User: The target is a BFN domain-containing protein from unclassified Planctomycetota, possibly just one domain of it.

Target sequence: MDIEMELSRIVIQENTDQQIIVLKEKQGPRSFAIVIGMAEAYAIHQRLKGFIPPRPLTHDLVHNVIEDMGGQLERIVINDLRDHTFYARLVIRDRQGGLIEVDSRPSDAIALVAGNDRVPVFVAEHVLDEVS

Starting binder: MKELSFNKDDPDLKGKKEEALEIFKEISPLLIKAYDSENGQFKSKEEAKKFIKEYEENILKGYGVIIQEI

Computed backbone of the complex, before any changes:
Amino acid sequence: MDIEMELSRIVIQENTDQQIIVLKEKQGPRSFAIVIGMAEAYAIHQRLKGFIPPRPLTHDLVHNVIEDMGGQLERIVINDLRDHTFYARLVIRDRQGGLIEVDSRPSDAIALVAGNDRVPVFVAEHVLDEVS
Amino acid sequence: MKELSFNKDDPDLKGKKEEALEIFKEISPLLIKAYDSENGQFKSKEEAKKFIKEYEENILKGYGVIIQEI
Repeated sequence: MDIEMELSRIVIQENTDQQIIVLKEKQGPRSFAIVIGMAEAYAIHQRLKGFIPPRPLTHDLVHNVIEDMGGQLERIVINDLRDHTFYARLVIRDRQGGLIEVDSRPSDAIALVAGNDRVPVFVAEHVLDEVS
Repeated sequence: MKELSFNKDDPDLKGKKEEALEIFKEISPLLIKAYDSENGQFKSKEEAKKFIKEYEENILKGYGVIIQEI
């Protein structure tokens, strides 16, 4: 069972590679934190601010590739936590209506959807139960 | 949408450090809870406490910080 979440907070500190995001249940009290890398944290922050760079950055490029190949990013799911590592899936609908699931870091998955409320974020309940 | 940001050259550094530490006090329990999991990102309580302490120390030193609430 997947639980809908929203990004609630991001913390970026200039002198470390370890940054923090907080996800909160959209309709419930649970929250949890994920430690992520500097590059992904900045990508999330830039997209939250609506910054449009003159050339596509990496996460813009990934979005463009998905769409130019005829796919639509339908949702992301933080689907597992094992060996001290969070895992995510990009769920993409192809032009024929089939589903494609792509392995992703949660940081990259969140960066792809940051600032876009049309693509929901989910966490598998067993993951949320373990960390909340 | 609220954002707090500063670096060592900020004229309001003292007040912004204090605000950042207050916000971080809200986040640090979530980092500790991640330790309590078998597979959480921190392998031990000591590792989680060390991460939290270092993050707080860097705030106190005035290293650049961005905290955004959504």

Model: All structures and binding effects discussed here are predicted by computation, not measured in a laboratory.

User: What happens with p.Tyr63Ile and p.Gln68Pro in the binder?

Model: Loop residue Tyr63 touches target Asn15, while Gln68, in the second strand, pairs backbones with target Ile10 and contacts His45 and Leu48. Predicted affinity decreases sharply, so the starting design remains the baseline. No reliable bound arrangement emerges. Proline lacks a backbone NH and may break the strand pairing, though neither swap is tested alone.

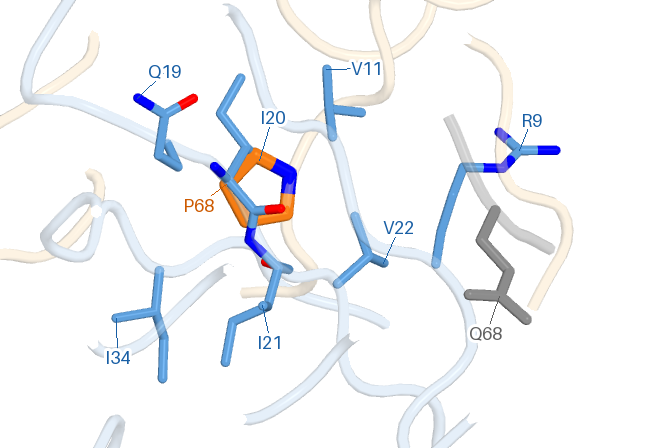
The p.Gln68Pro swap is overlaid on the earlier pose, old side chain gray and new orange, with target residues including Arg9, Val11 and Ile20 blue. Each close-up shows one of several predicted models, with close polar atoms joined by dashes; a bond that most other predictions lack is treated as absent in the text.

User: What about p.Ile23Leu with p.Ile66Val?

Model: Ile23, in the first helix, rests on target Arg9; strand residue Ile66 pairs with target Ile12 and touches His45. Predicted affinity holds steady. Leu23 only grazes Arg9 and Val66 keeps both contacts, suggesting some tolerance in side-chain shape.

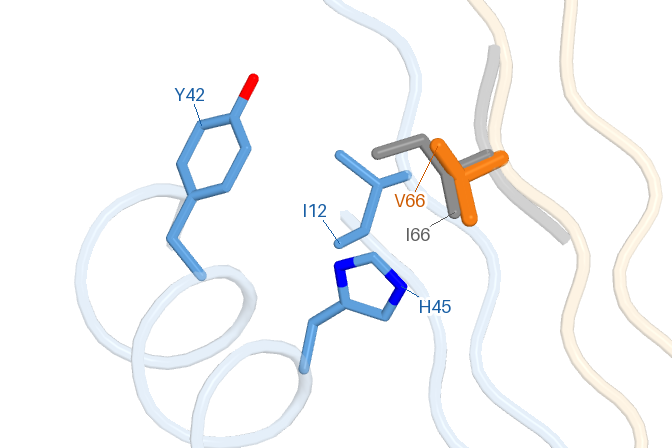
The p.Ile66Val swap appears with target Ile12, Tyr42 and His45.

User: And p.Tyr55Phe?

Model: Tyr55, in the second helix, lies against target Val11, Gln13, Thr16 and Ile20 and hydrogen-bonds to Gln19. Modelled binding is essentially unchanged. Phenylalanine loses Thr16 and Gln19 but keeps the rest, so the hydroxyl seems dispensable.

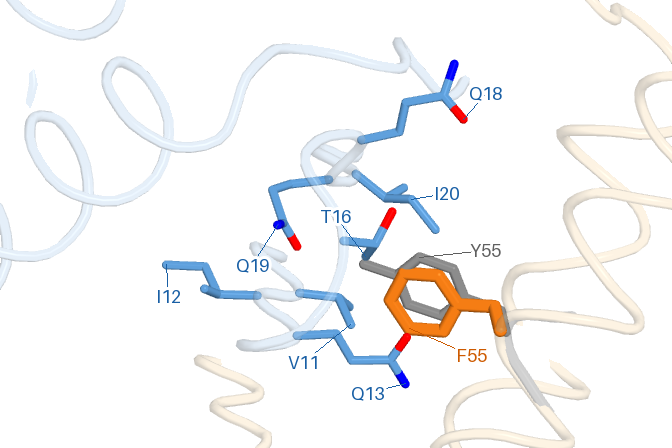
Target Val11, Gln13, Gln19 and Ile20 surround p.Tyr55Phe.

User: What does p.Glu26Asp do?

Model: Glu26, in the first helix, forms a salt bridge with target Arg9. Predicted affinity stays level. The shorter aspartate hardly reaches Arg9, implying that this bridge contributes little.

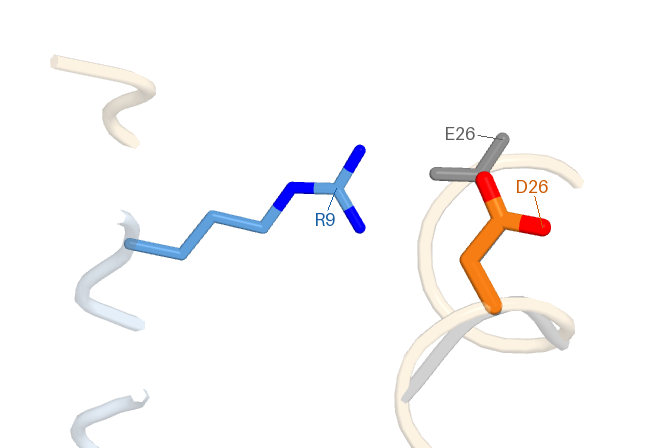
The p.Glu26Asp swap is shown beside target Arg9.

User: How about p.Glu38Tyr?

Model: Loop residue Glu38 has no lasting target contact in this baseline. The modelled interaction is about as strong as before. Tyrosine finds no steady partner either, which probably explains why.

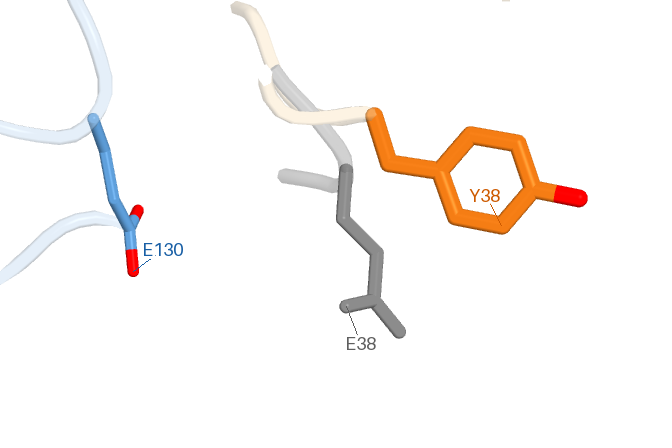
The p.Glu38Tyr swap is drawn with target Glu130.

User: And p.Glu3Ile with p.Tyr55Phe?

Model: Glu3, in the first strand, hydrogen-bonds to target His45 and forms a salt bridge with Lys49; Tyr55 covers the patch around target Val11. Predicted binding is similar. Ile3 leans against Lys49 and Phe55 retains most ring contacts, so the lost polar bonds appear nonessential.

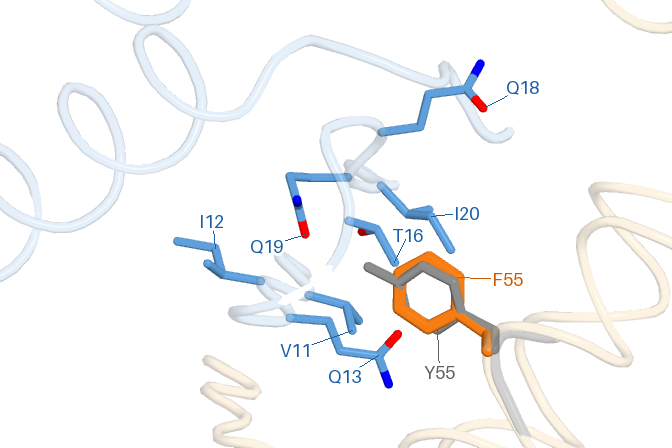
This mutant's p.Tyr55Phe appears with target Val11, Gln13 and Ile20.

User: What about p.Ser37Leu with p.Gly64Arg?

Model: Both sit in loops, Ser37 without a steady partner and Gly64 bonded through its backbone to target Glu14. Predicted affinity hardly moves. Leu37 reaches target Glu130 and Arg64 adds a salt bridge to Glu14, perhaps worth little because water competes for the charges.

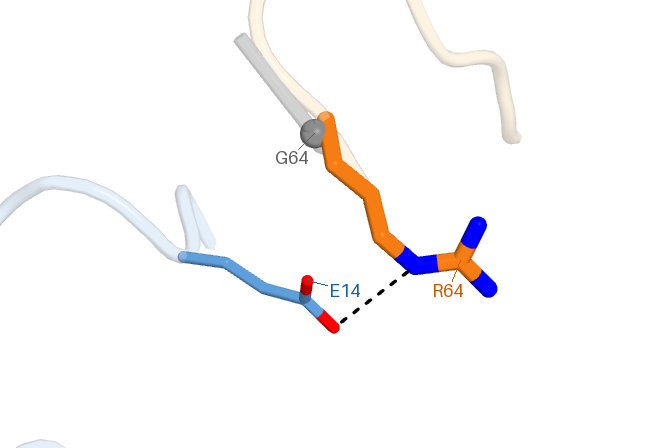
Target Glu14 is shown beside p.Gly64Arg.

User: How do p.Ile66Met and p.Gln68Arg fare?

Model: These strand residues pair with target Ile12 and Ile10, respectively, and both touch His45. Modelled binding stays comparable, leaving the starting design as the baseline. Met66 adds packing against Ile12, and Arg68 trades His45 for side-chain contact with target Ile10 and Lys49. The preserved backbone pairing may matter more.

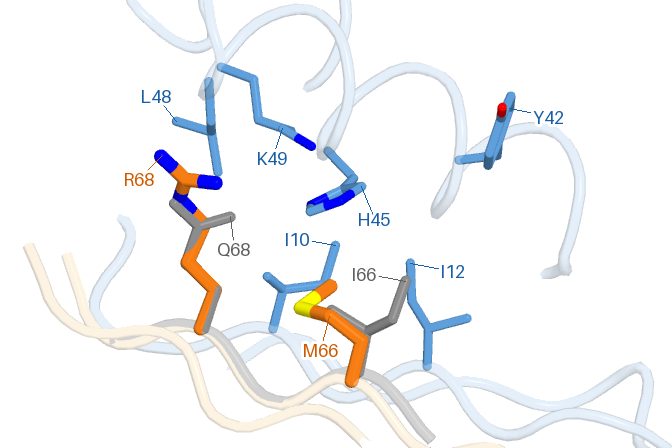
The p.Gln68Arg and p.Ile66Met swaps appear with target Ile10, Ile12, His45 and Lys49.

User: And p.Gln68Val?

Model: Besides pairing with target Ile10, Gln68 hydrogen-bonds to His45 and touches Leu48. Predicted affinity increases, and this mutant becomes the baseline. Valine gives up His45 and Leu48 but keeps the pairing and nestles against Ile10. Its beta-branched shape favors strands, which may steady the paired backbone.

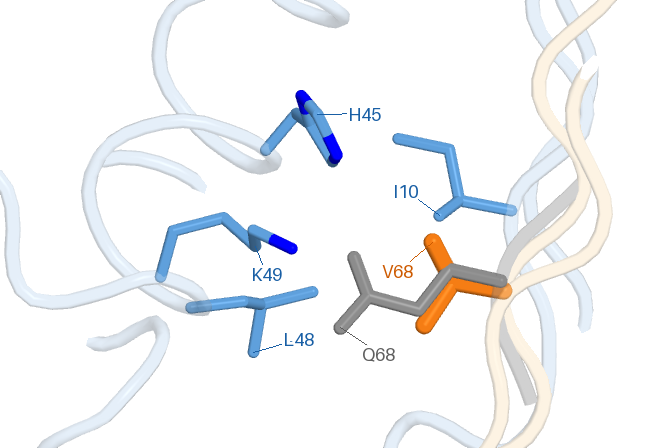
The p.Gln68Val swap is drawn with target Ile10, His45 and Leu48.

User: What does p.Val68Trp do?

Model: Val68 contacts only target Ile10. The modelled interaction gets weaker, so valine stays. Tryptophan keeps Ile10 and also reaches target His45, Leu48 and Lys49, yet its bulk probably suits this strand position less well.

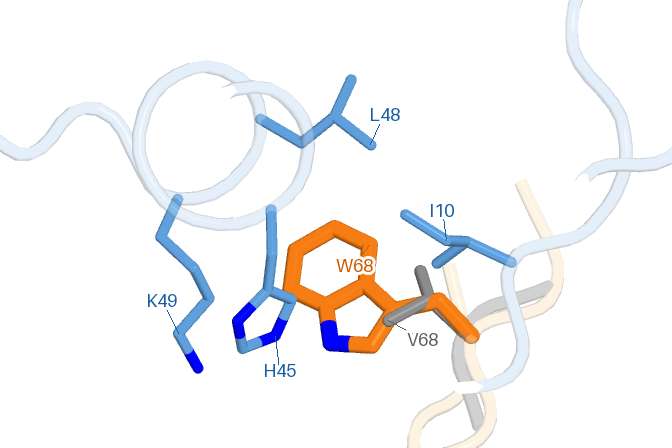
Target Ile10, His45, Leu48 and Lys49 surround p.Val68Trp.

User: How about p.Val68Leu with p.Ile70Ser?

Model: Val68 sits on target Ile10, and terminal Ile70 lies against target Leu7, Ser8 and Leu48. The pair is predicted to diminish binding and is dropped. Leu68 adds target His45 and Leu48, while Ser70 hydrogen-bonds to the target backbone but loses the packing. Lost hydrophobic contact or leucine's lower strand preference could be responsible.

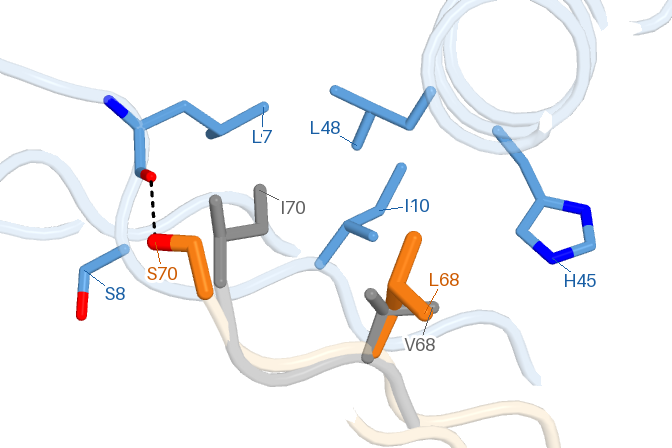
The p.Val68Leu and p.Ile70Ser swaps appear with target Leu7, Ser8, Ile10 and Leu48.

User: And p.Tyr55Arg with p.Tyr63Phe?

Model: Tyr55 covers target Val11, Gln13, Thr16 and Ile20, and Tyr63 touches target Asn15. There is no clear shift in predicted affinity. Phe63 keeps its contact; Arg55 loses Val11 and Ile20 but still bonds to target Gln13 and Gln18, which may suffice.

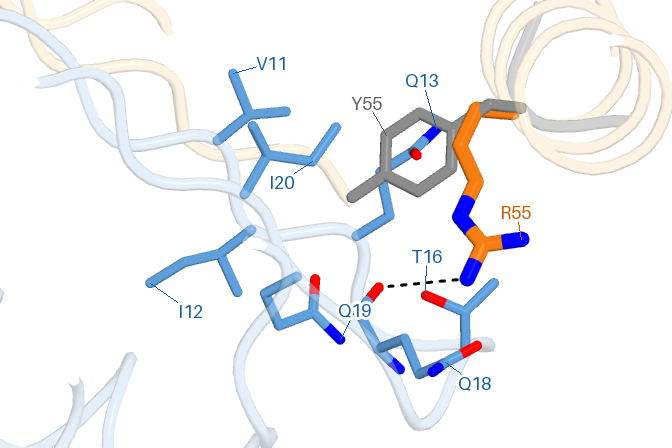
The p.Tyr55Arg swap is shown with target Gln13, Thr16 and Gln18.

User: What about p.Asp36Ala with p.Ile70Met?

Model: Loop residue Asp36 has no stable partner, while Ile70 touches target Leu7, Ser8 and Leu48. The modelled interaction gets stronger, and both swaps join the baseline. Met70 keeps the same contacts, and Ala36 settles against target His84 and Phe86. Binder Ser37 and Glu38 gain backbone bonds to target Phe86 and Val35, respectively. Removing the charge plausibly lets the loop dock, though methionine may contribute too.

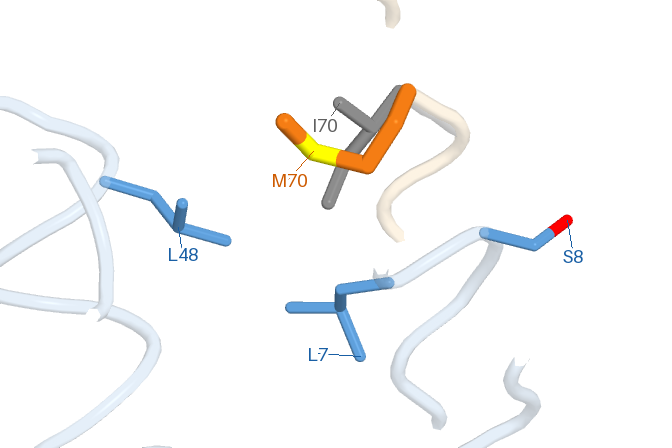
Target Leu7, Ser8 and Leu48 are drawn around p.Ile70Met.

User: How does p.Phe42Leu fare?

Model: Loop residue Phe42 rests on target Val35. Predicted binding is much the same, and the baseline stands. Leucine keeps that contact, so an aromatic ring seems unnecessary.

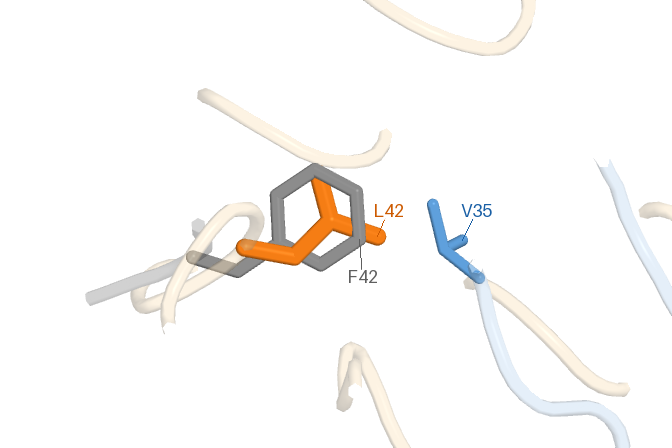
The p.Phe42Leu swap appears beside target Val35.

User: And p.Leu31Val with p.Val65Leu?

Model: Leu31, in the first helix, touches target Ile20 and Ala33; strand residue Val65 only brushes target Ile12 and Gln13. This mutant is predicted to boost binding and becomes the baseline. Val31 keeps Ile20, Leu65 packs against Gln13, and binder Ile27 now reaches Ile20 too. The helix may sit more snugly, or the longer leucine may help; their effects are not separated.

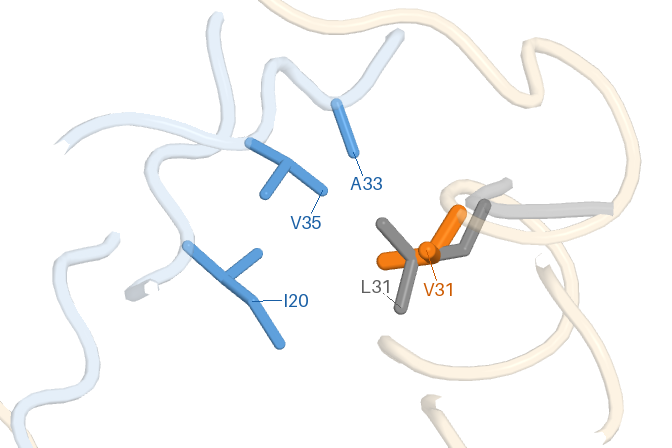
The p.Leu31Val swap is shown with target Ile20, Ala33 and Val35.

User: What do p.Ala36Asp and p.Glu38Pro do?

Model: Ala36 contacts target Val35, His84 and Phe86. Glu38 now lies against target Ile36, Arg105 and Pro106 and hydrogen-bonds to Ser107. Predicted affinity decreases greatly, and neither swap is kept. Asp36 has no steady contact, and Pro38 merely skims target His84 and Glu130. The restored charge and proline's rigidity may together dislodge the loop.

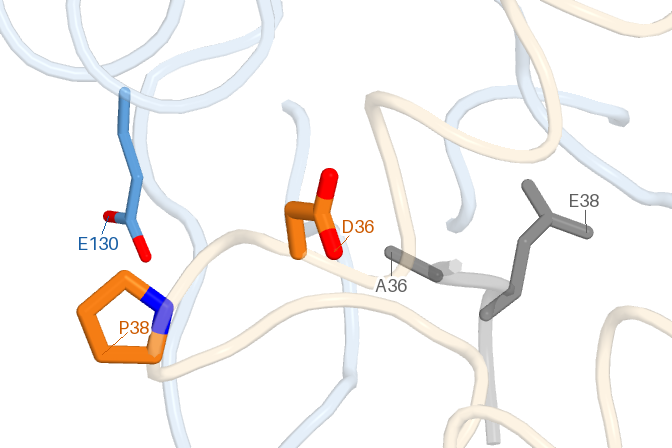
The p.Glu38Pro and p.Ala36Asp swaps appear with target Glu130, the old binder overlaid on the new pose.

User: How about p.Tyr63Ser with p.Leu65Val?

Model: Tyr63 touches target Asn15, and Leu65 target Gln13. Modelled affinity is about equal, so the baseline stays. Ser63 hydrogen-bonds to both, while Val65 makes only glancing contact. Either leucine matters little or serine's bonds may offset its loss.

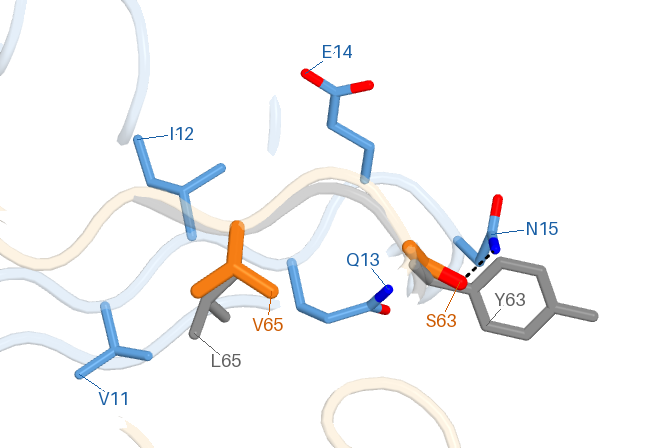
The p.Tyr63Ser and p.Leu65Val swaps are drawn with target Ile12, Gln13 and Asn15.

User: And p.Val31Asp with p.Leu65Asp?

Model: Val31 rests on target Ile20, and Leu65 on target Gln13. The modelled interaction gets much weaker, and the mutant is discarded. Asp65 still touches Gln13, but Asp31 loses its contact, as does binder Leu30 with target Val22 and Ser31. A charge facing this hydrophobic patch probably displaces the helix, and aspartate's poor strand preference could also hurt at position 65.

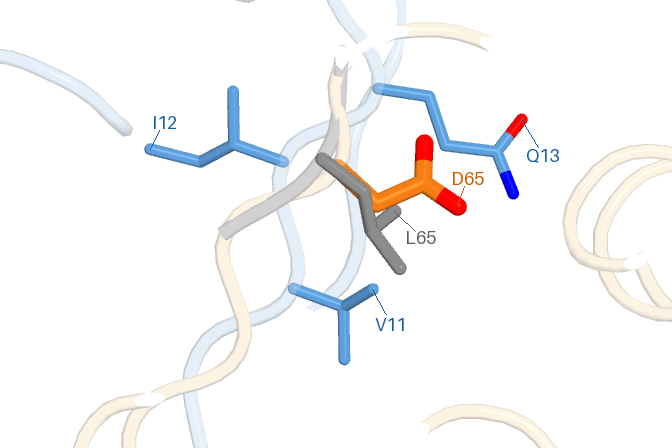
Target Val11, Ile12 and Gln13 appear beside p.Leu65Asp.

User: What about p.Glu38Pro with p.Tyr55Phe?

Model: Glu38 engages target Ile36 and Arg105 through Ser107, while Tyr55 packs and hydrogen-bonds around target Val11 and Gln13. Predicted affinity decreases, leaving the baseline in place. Phe55 keeps most of its packing, but Pro38 loses glutamate's contacts, and binder Ser37 loses its backbone bond to target Phe86. Proline is the likelier cause, since p.Tyr55Phe alone is neutral in the starting design.

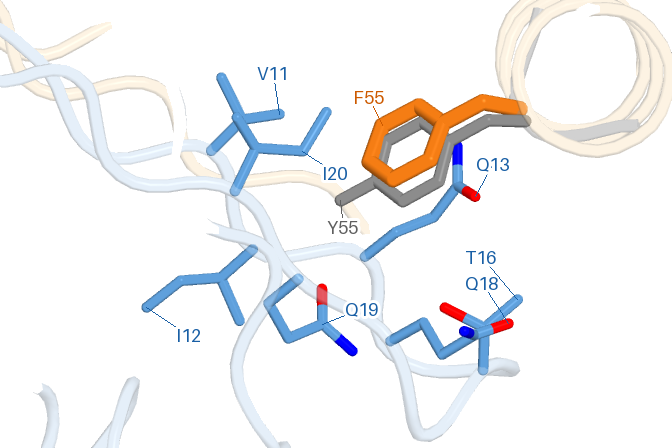
The p.Tyr55Phe swap is shown among target Val11, Gln13, Thr16 and Ile20.

User: Which design is best overall?

Model: It is the baseline carrying p.Leu31Val, p.Asp36Ala, p.Val65Leu, p.Gln68Val and p.Ile70Met. Its predicted binding is far stronger than the starting design's, and its interface is confidently modelled.

Final binder: MKELSFNKDDPDLKGKKEEALEIFKEISPLVIKAYASENGQFKSKEEAKKFIKEYEENILKGYGLIIVEM

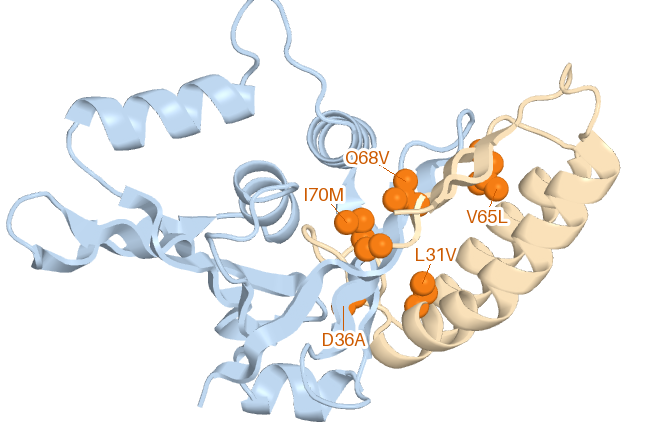
The whole complex shows the target pale blue and the binder pale orange, with changed side chains as orange spheres.

User: What does this target want from a binder?

Model: The predictions favor a strand whose backbone at binder positions 64, 66, 68 and 70 pairs with target Glu14, Ile12, Ile10 and Ser8. Compact, beta-branched valine suits position 68, and a hydrophobic side chain appears preferable at 70, against target Leu7 and Leu48.

They also favor nonpolar helix residues at binder positions 27, 30 and 31, over target Ile20 and Val22. The following loop fares best with small, uncharged alanine at 36, against target His84 and Phe86, and glutamate at 38, reaching target Ser107. Binder positions 42, 55 and 63 tolerate some variety, and the salt bridges added or removed make little predicted difference.

The swaps to avoid are tryptophan at 68 and, judging from double mutants, proline at 38 or 68, aspartate at 31, 36 or 65, and leucine at 68 combined with serine at 70.